Engineer: What is the target?

Analyst: DNA phosphorothioation-associated protein 4 from Cyanophyceae, possibly just one domain of it. The site is a largely helical, hydrophobic surface with polar and charged residues around it. Every structure and outcome here comes from computation rather than experiment.

Engineer: The target sequence is: MADIRIKVAKDKAKLVKALRAGEGSTGPFQTYADVVTFAAAFGFSKKNRVPFEQASRRDPDPIPGDQFKNRGLMDLIAIAETQNPNILSSDEEQIQAKAKIFKEYANGGFEILENQFSGVADISKQILLFVQSINKDFGSEDLDLLSFL

The starting design, a 92-residue minibinder with two helices against the site, is: MTAEEREALLLAYARRRMAEIQERIQRRIERIQRRMEENPDDPDSPRFSSSEESEIIQLALEVLAGLALLELFFRLRRRLRRRRRRRRRRRR

Backbone model:
Amino acid sequence: MADIRIKVAKDKAKLVKALRAGEGSTGPFQTYADVVTFAAAFGFSKKNRVPFEQASRRDPDPIPGDQFKNRGLMDLIAIAETQNPNILSSDEEQIQAKAKIFKEYANGGFEILENQFSGVADISKQILLFVQSINKDFGSEDLDLLSFL
Amino acid sequence: MTAEEREALLLAYARRRMAEIQERIQRRIERIQRRMEENPDDPDSPRFSSSEESEIIQLALEVLAGLALLELFFRLRRRLRRRRRRRRRRRR
């Protein structure tokens, strides 16, 4: 059985690198997997699925599926997109279809993020403000409490 | 409370929120699978009502929020490490 690998669009590689924390970077997320998961959740919530032909080969490399801590979201998006629970089977064809859906919703999320945060100096702060503005059930209490900590 | 204790509490909170979200996602997946298994020829086969669609989108937004909590933890940790480094330099 082949491992699932999530590719990032080549024209989004610079944004993805900027969103990751690391040497020389002040990005908010600790891993590329978290960056991609955030973007996929966002793209899916906005119903913005964007295919791409050119994938980043280095930095980021294709991301192994075992680095994704939120595998349930990937599954849920795949079921919602296809309306077919067979998308979750262990067949290689279905595994690749699930990965294709996820990476394309991530690319859609990155498209929106690029448009909204172009030229912004503090991406981390803008992501927190953005999440607060769109997720009433996450609650301003959670964000306010964390800002005091 | 020390800065290290505050960091540990924030991380524990973020982990607990993400675990709760992941459990809700898994329960939603299992419910969908059971419904489809129990009704294989149901003529109402868009499998999602408008309320189910809303719930799925809400779960995706909660993942967004959980990842934002983790981001806040790392932002705080970086600020605290910078403050300790500057304090050590000034005392020399």
């Amino acid at each position: 059985m082949a491992d699932i690998r999530i590719k990032v669009a080549k024209d989004k590689a610079k944004l993805v690198k900027a969103l990751r924390a690391g040497e020389g970077s002040t990005g908010p997320f600790q891993t590329y997997a978290d960056v991609v998961t955030f973007a996929a959740a966002f793209g899916f919530s906005k119903k913005n699925r964007v295919p791409f032909e050119q994938a980043s080969r280095r930095d980021p490399d294709p991301i192994p599926g075992d680095q994704f801590k939120n595998r349930g979201l990937m599954d849920l998006i795949a079921i919602a997109e296809t309306q077919n629970p067979n998308i979750l089977s262990s067949d290689e064809e279905q595994i690749q279809a699930k990965a294709k859906i996820f990476k394309e919703y991530a690319n859609g999320g990155f498209e929106i993020l690029e448009n909204q945060f172009s030229g912004v100096a503090d991406i981390s702060k803008q992501i927190l403000l953005f999440v607060q503005s769109i997720n009433k059930d996450f609650g301003s209490e959670d964000l306010d409490l964390l800002s005091f900590l | 409370m020390t800065a290290e204790e505050r960091e540990a509490l924030l991380l524990a909170y973020a982990r607990r929120r993400m675990a709760e979200i992941q459990e809700r996602i898994q329960r939603r997946i299992e419910r969908i699978q059971r419904r489809m298994e129990e009704n294989p020829d149901d003529p109402d086969s868009p499998r999602f009502s408008s309320s189910e669609e809303s719930e799925i989108i809400q779960l995706a937004l909660e993942v967004l929020a959980g990842l934002a909590l983790l981001e806040l933890f790392f932002r705080l940790r970086r600020r605290l490490r910078r403050r300790r480094r500057r304090r050590r330099r000034r005392r020399r």

What does the replacement Y13W do?

Analyst: Predicted affinity holds about level. In the binder's first helix, Tyr13 hydrogen-bonds to target Asp142, while tryptophan rests against it instead. That bond appears dispensable.

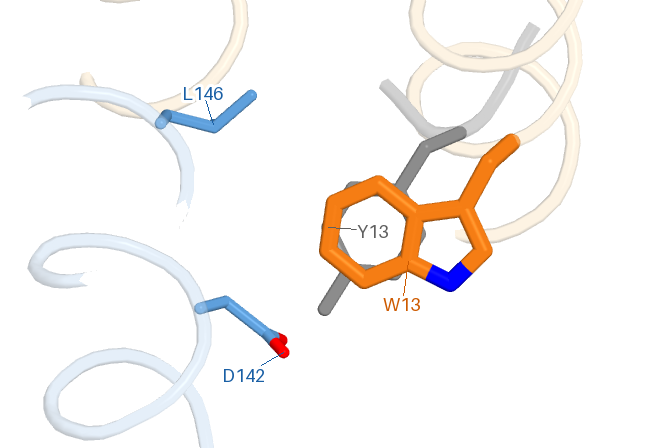
Y13W near Asp142 and Leu146, with the old side chain gray, the new one orange and target residues blue. In every panel, a dashed line is a polar contact in that particular model; some don't hold up in repeat predictions, and the text doesn't count them.

Engineer: And I25S, in the same helix?

Analyst: Predicted affinity falls sharply. Binder Ile25 lies against target Gly72, Leu73 and Leu76, and with serine no reliable pose emerges. A small polar group probably leaves that greasy patch uncovered.

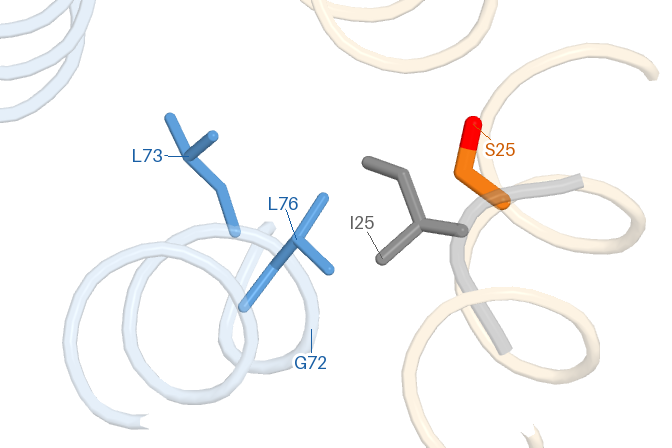
I25S overlaid on the earlier design's pose, with target Gly72, Leu73 and Leu76.

Engineer: What about Y13F/E71R?

Analyst: The predicted effect is strongly negative, with the binder's placement uncertain. Phenylalanine lacks the hydroxyl that bonded to target Asp142, and arginine reverses the charge of second-helix Glu71, which meets target Pro28 and Leu128. Tryptophan's tolerance at 13 casts suspicion on the arginine, without isolating it.

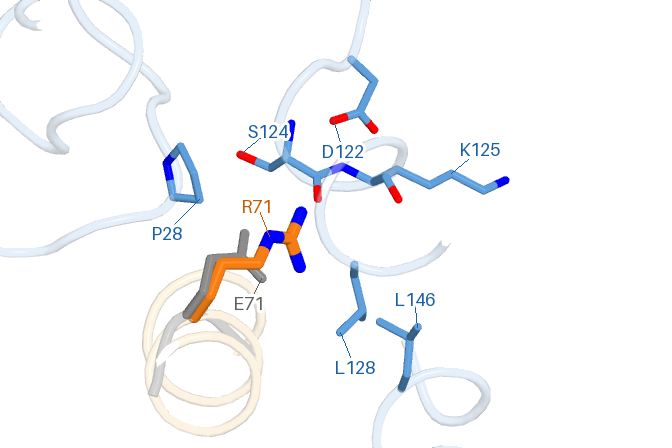
E71R with target Pro28, Asp122, Ser124, Lys125 and Leu128.

Engineer: How does E53L/E62Y fare?

Analyst: It is expected to hurt badly and yields no dependable pose. These second-helix glutamates only graze target Lys47 and Asn135, respectively, so their contacts don't explain the loss.

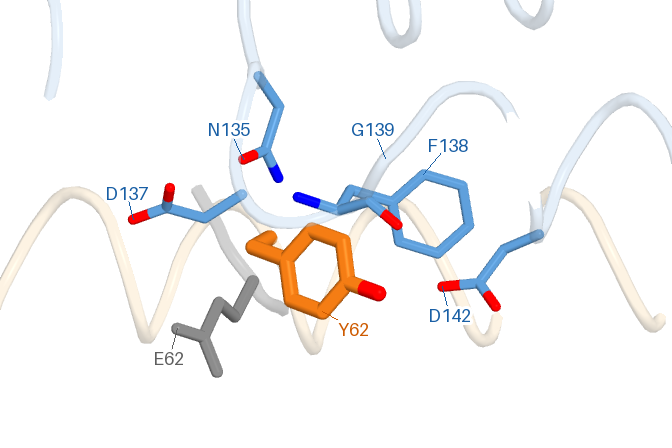
E62Y superimposed on the earlier design's pose, near target Asn135, Phe138 and Asp142.

Engineer: What happens with Q22S/F74S?

Analyst: The predicted effect is roughly neutral. Binder Gln22 hydrogen-bonds to target Asn70 and the Lys69 backbone, whereas serine just brushes Asn70. Position 74 lets go of target Gln30. Binder Arg17 and Arg75 also lose their salt bridges, while binder Phe73 picks up target Leu146. The lost contacts look individually modest.

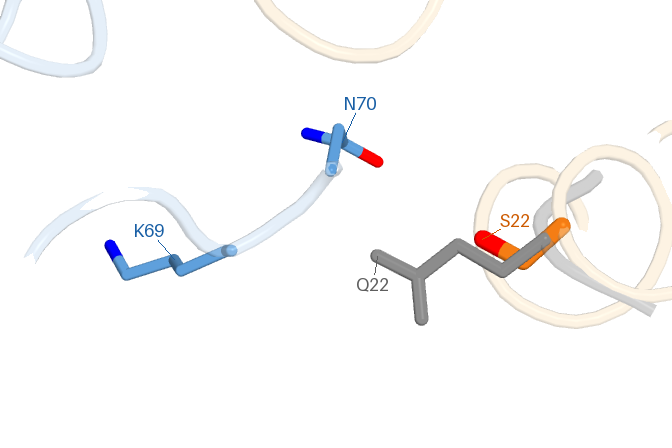
Q22S beside target Lys69 and Asn70.

Engineer: And E53R alone?

Analyst: Predicted affinity falls. Binder Glu53 sits near target Lys47, while arginine skims target Ala80 instead. Elsewhere contacts reshuffle, with binder Leu59 and Leu69 leaving target Leu76 and Phe138. A positive charge near the lysine may be unwelcome.

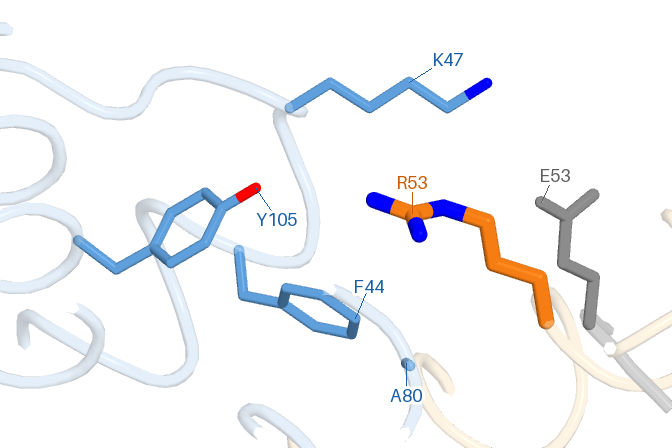
E53R among target Phe44, Lys47, Ala80 and Tyr105.

Engineer: What about the binder's own Leu76, with L76M?

Analyst: Predicted affinity hardly moves. Late in the second helix, the leucine leans on target Leu149, and methionine only grazes target Phe148. This position seems peripheral.

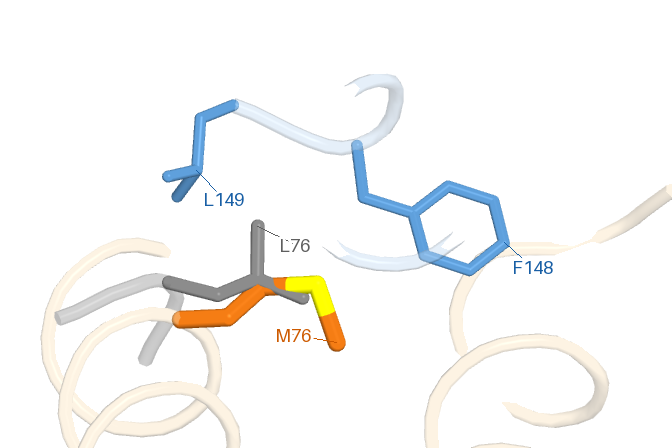
L76M next to target Phe148 and Leu149.

Engineer: And L72F/L76F?

Analyst: That is expected to make little difference. Binder position 72 keeps target Leu128 but loses Leu146, and position 76 loosens against target Leu149. The rings apparently fit without adding useful packing.

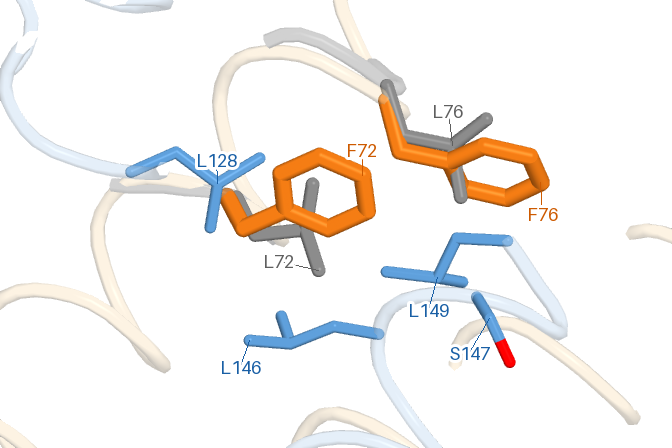
L72F/L76F with target Leu128, Leu146 and Leu149.

Engineer: How does L61G/V63S come out?

Analyst: Predicted affinity falls steeply, and no convincing pose remains. In the middle of the second helix, Leu61 touches target Ser45 and makes a backbone hydrogen bond with Asn135, while Val63 covers target Leu73. Both replacements remove hydrophobic bulk, and glycine may also weaken the helix.

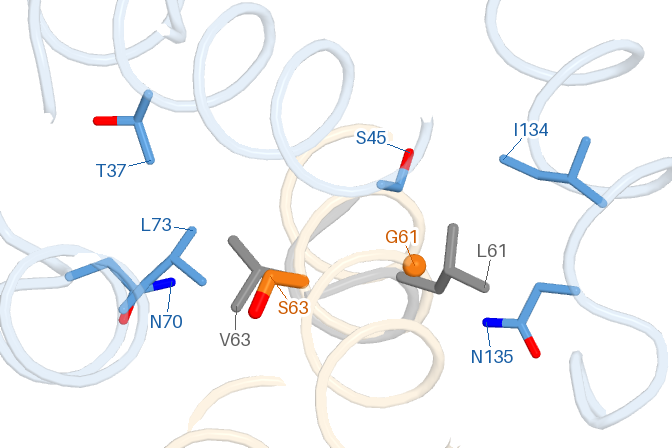
L61G/V63S with target Ser45, Leu73 and Asn135.

Engineer: What does F74Y do?

Analyst: The predicted effect is about nil. Either ring rests on target Gln30, so the hydroxyl seems to add little. Elsewhere, binder Glu53 gains a salt bridge to target Lys47, and binder Leu69 leaves target Phe138.

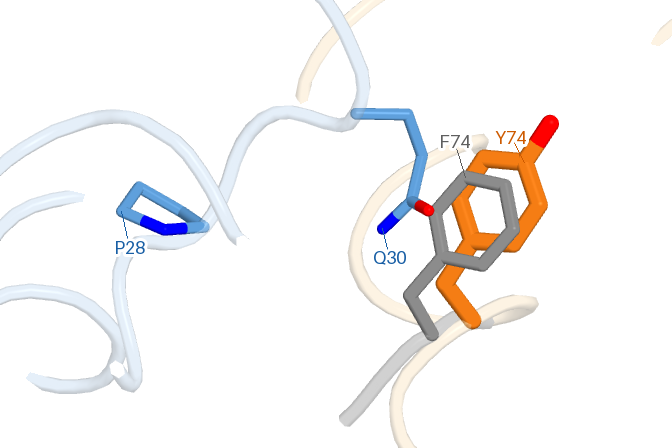
F74Y by target Pro28 and Gln30.

Engineer: And L61A by itself?

Analyst: It is expected to hurt severely. The leucine sat against target Ser45, and with alanine the complex has no trustworthy pose. Alanine suits helices and keeps the backbone groups, so missing side-chain bulk is the likely cause, which also fits the glycine variant.

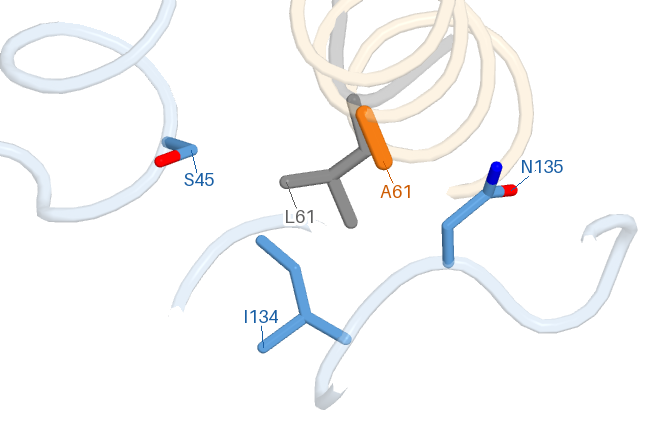
L61A with target Ser45, Ile134 and Asn135.

Engineer: What about Q22L/I57L?

Analyst: The predicted effect is heavily negative, leaving the pose unresolved. Leucine cannot make binder Gln22's hydrogen bonds to target Lys69 and Asn70, though the serine variant managed without them. A greasy group there, or reshaping second-helix Ile57 against target Ser45, could be responsible.

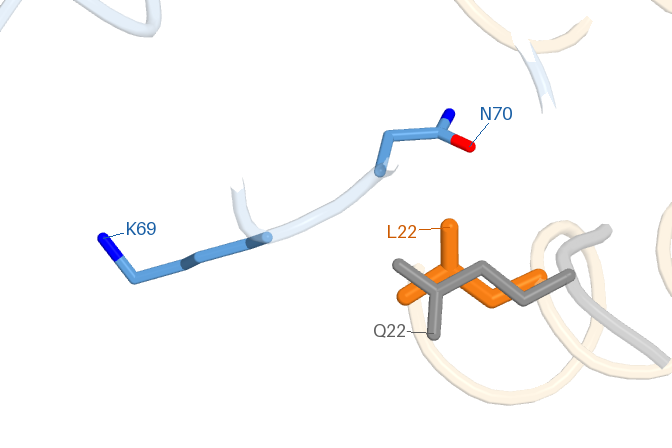
Q22L facing target Lys69 and Asn70.

Engineer: And I29A/E62V?

Analyst: Predicted affinity falls a long way, without a credible pose. First-helix Ile29 spans target Gly72, Asp75, Leu76 and Ile79, which alanine is probably too short to cover. Valine, a poor helix former, may contribute at 62, near target Asn135.

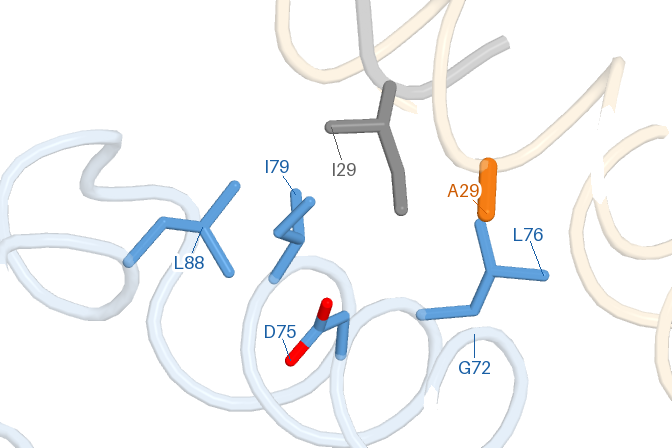
I29A with target Gly72, Asp75, Leu76 and Ile79.

Engineer: How about E62I/A65I?

Analyst: The pair is expected to hurt greatly, and the binder finds no settled placement. Its Glu62 lay at the edge of target Asn135, and its Ala65 against target Phe138. Isoleucine branches right beside the backbone, which might crowd this stretch.

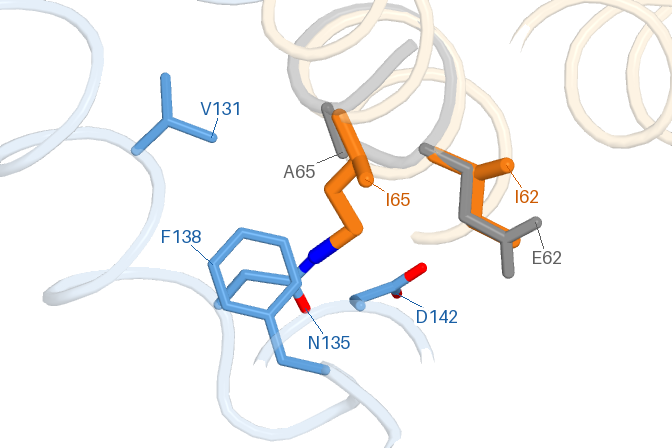
E62I/A65I near target Val131, Asn135, Phe138 and Asp142.

Engineer: What does L64M do?

Analyst: Predicted affinity rises, making this the best design so far, and the replacement carries forward. Binder Leu64 nestles against target Phe38, Ala41 and Phe42. Methionine keeps those and reaches Ile134, so its longer, flexible chain probably fills the pocket better. Elsewhere, binder Met36 gains target Gln83, and binder Leu69 leaves target Phe138.

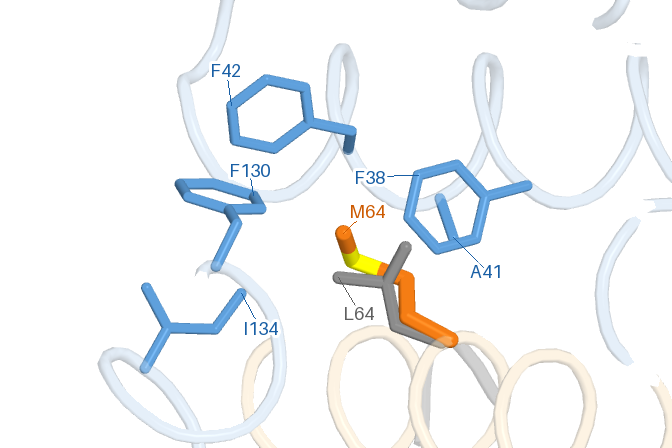
L64M among target Phe38, Ala41, Phe42 and Ile134.

Engineer: With that in place, what about I25V/I56S?

Analyst: Predicted affinity falls far below the best design so far. Valine at binder position 25 keeps target Gly72 and Leu76 but loses Leu73. Second-helix Ile56 pressed on target Phe44 and Leu76, which serine scarcely reaches. Thinner hydrophobic cover is the likely cost, though either replacement could dominate.

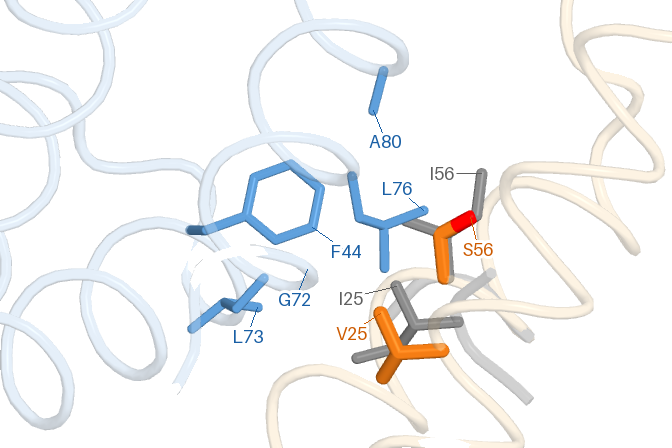
I25V/I56S with target Phe44, Gly72, Leu73 and Leu76.

Engineer: And F48S/A65Q?

Analyst: The predicted effect is markedly negative, and the binder docks differently. Its loop residue Phe48 lay on target Ala80 and Gln83, while serine makes no lasting contact. Position 65 leaves target Phe138, with glutamine hydrogen-bonding to Asn70 and touching Leu73. Those contacts belong to the altered pose, and neither replacement can be blamed alone.

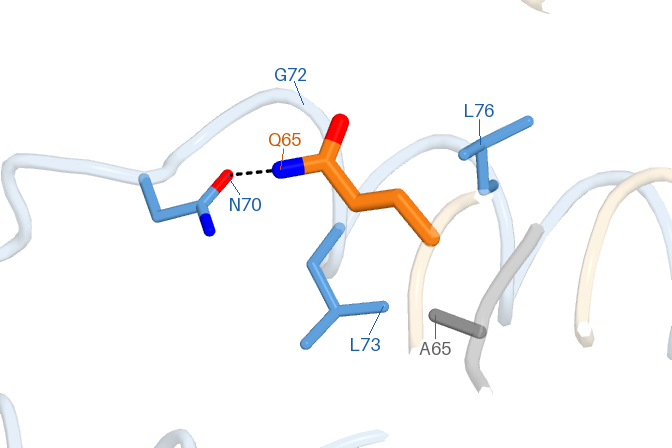
A65Q with the old binder laid onto the new pose, near target Asn70 and Leu73.

Engineer: What about E62L/A65M?

Analyst: It is expected to help, and both replacements are kept. At binder position 65, methionine trades alanine's contact with target Phe138 for Val131 and Asp142, while Leu62 only brushes Asp142. Binder Leu61 gains target Phe138, and binder Leu69 moves from Asp142 to Leu145. Unlike isoleucine, neither newcomer branches beside the backbone, which may ease the fit, but the credit cannot be divided.

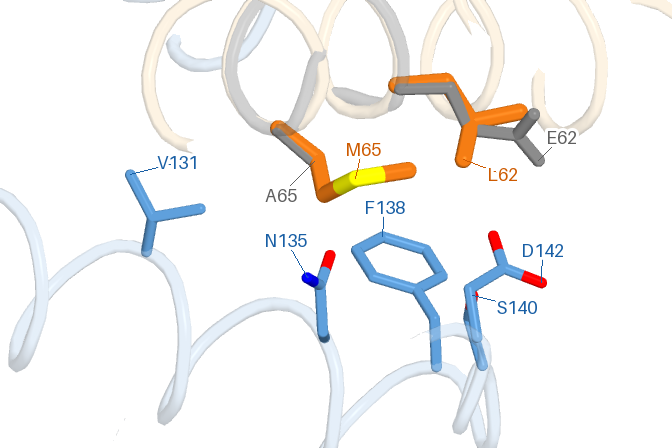
E62L/A65M with target Val131, Asn135, Phe138 and Asp142.

Engineer: Which design is best overall?

Analyst: The one carrying E62L/L64M/A65M, with a confidently modelled interface and predicted affinity far above the start. Its sequence is: MTAEEREALLLAYARRRMAEIQERIQRRIERIQRRMEENPDDPDSPRFSSSEESEIIQLALLVMMGLALLELFFRLRRRLRRRRRRRRRRRR

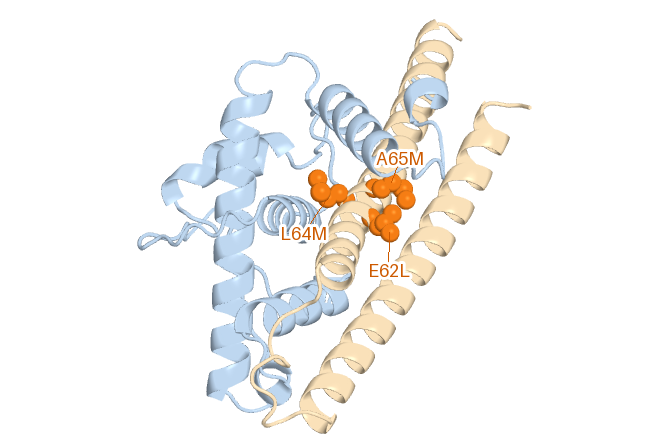
The whole final complex, target pale blue and binder pale orange, with side chains changed from the start as orange spheres.

Engineer: So what does this target want from a binder?

Analyst: The predictions favor broad hydrophobic cover from both helices. The clearest single-replacement evidence supports isoleucine at binder position 25, over target Gly72 and Leu76, a bulky leucine at 61, by target Ser45, Ile134 and Phe138, and methionine at 64, in the pocket at target Phe38 and Phe42. Leu62 and Met65 are favored as a pair.

Paired replacements suggest, less firmly, keeping binder Ile29, Phe48, Ile56, Ile57, Val63 and Glu71. Glutamate is preferred over arginine at 53, near target Lys47. Binder positions 13, 72, 74 and 76 accept the similar side chains tried with little predicted gain.

The predictions argue against shrinking the central hydrophobic residues or making them polar, and more tentatively against branching next to the backbone at 62 and 65.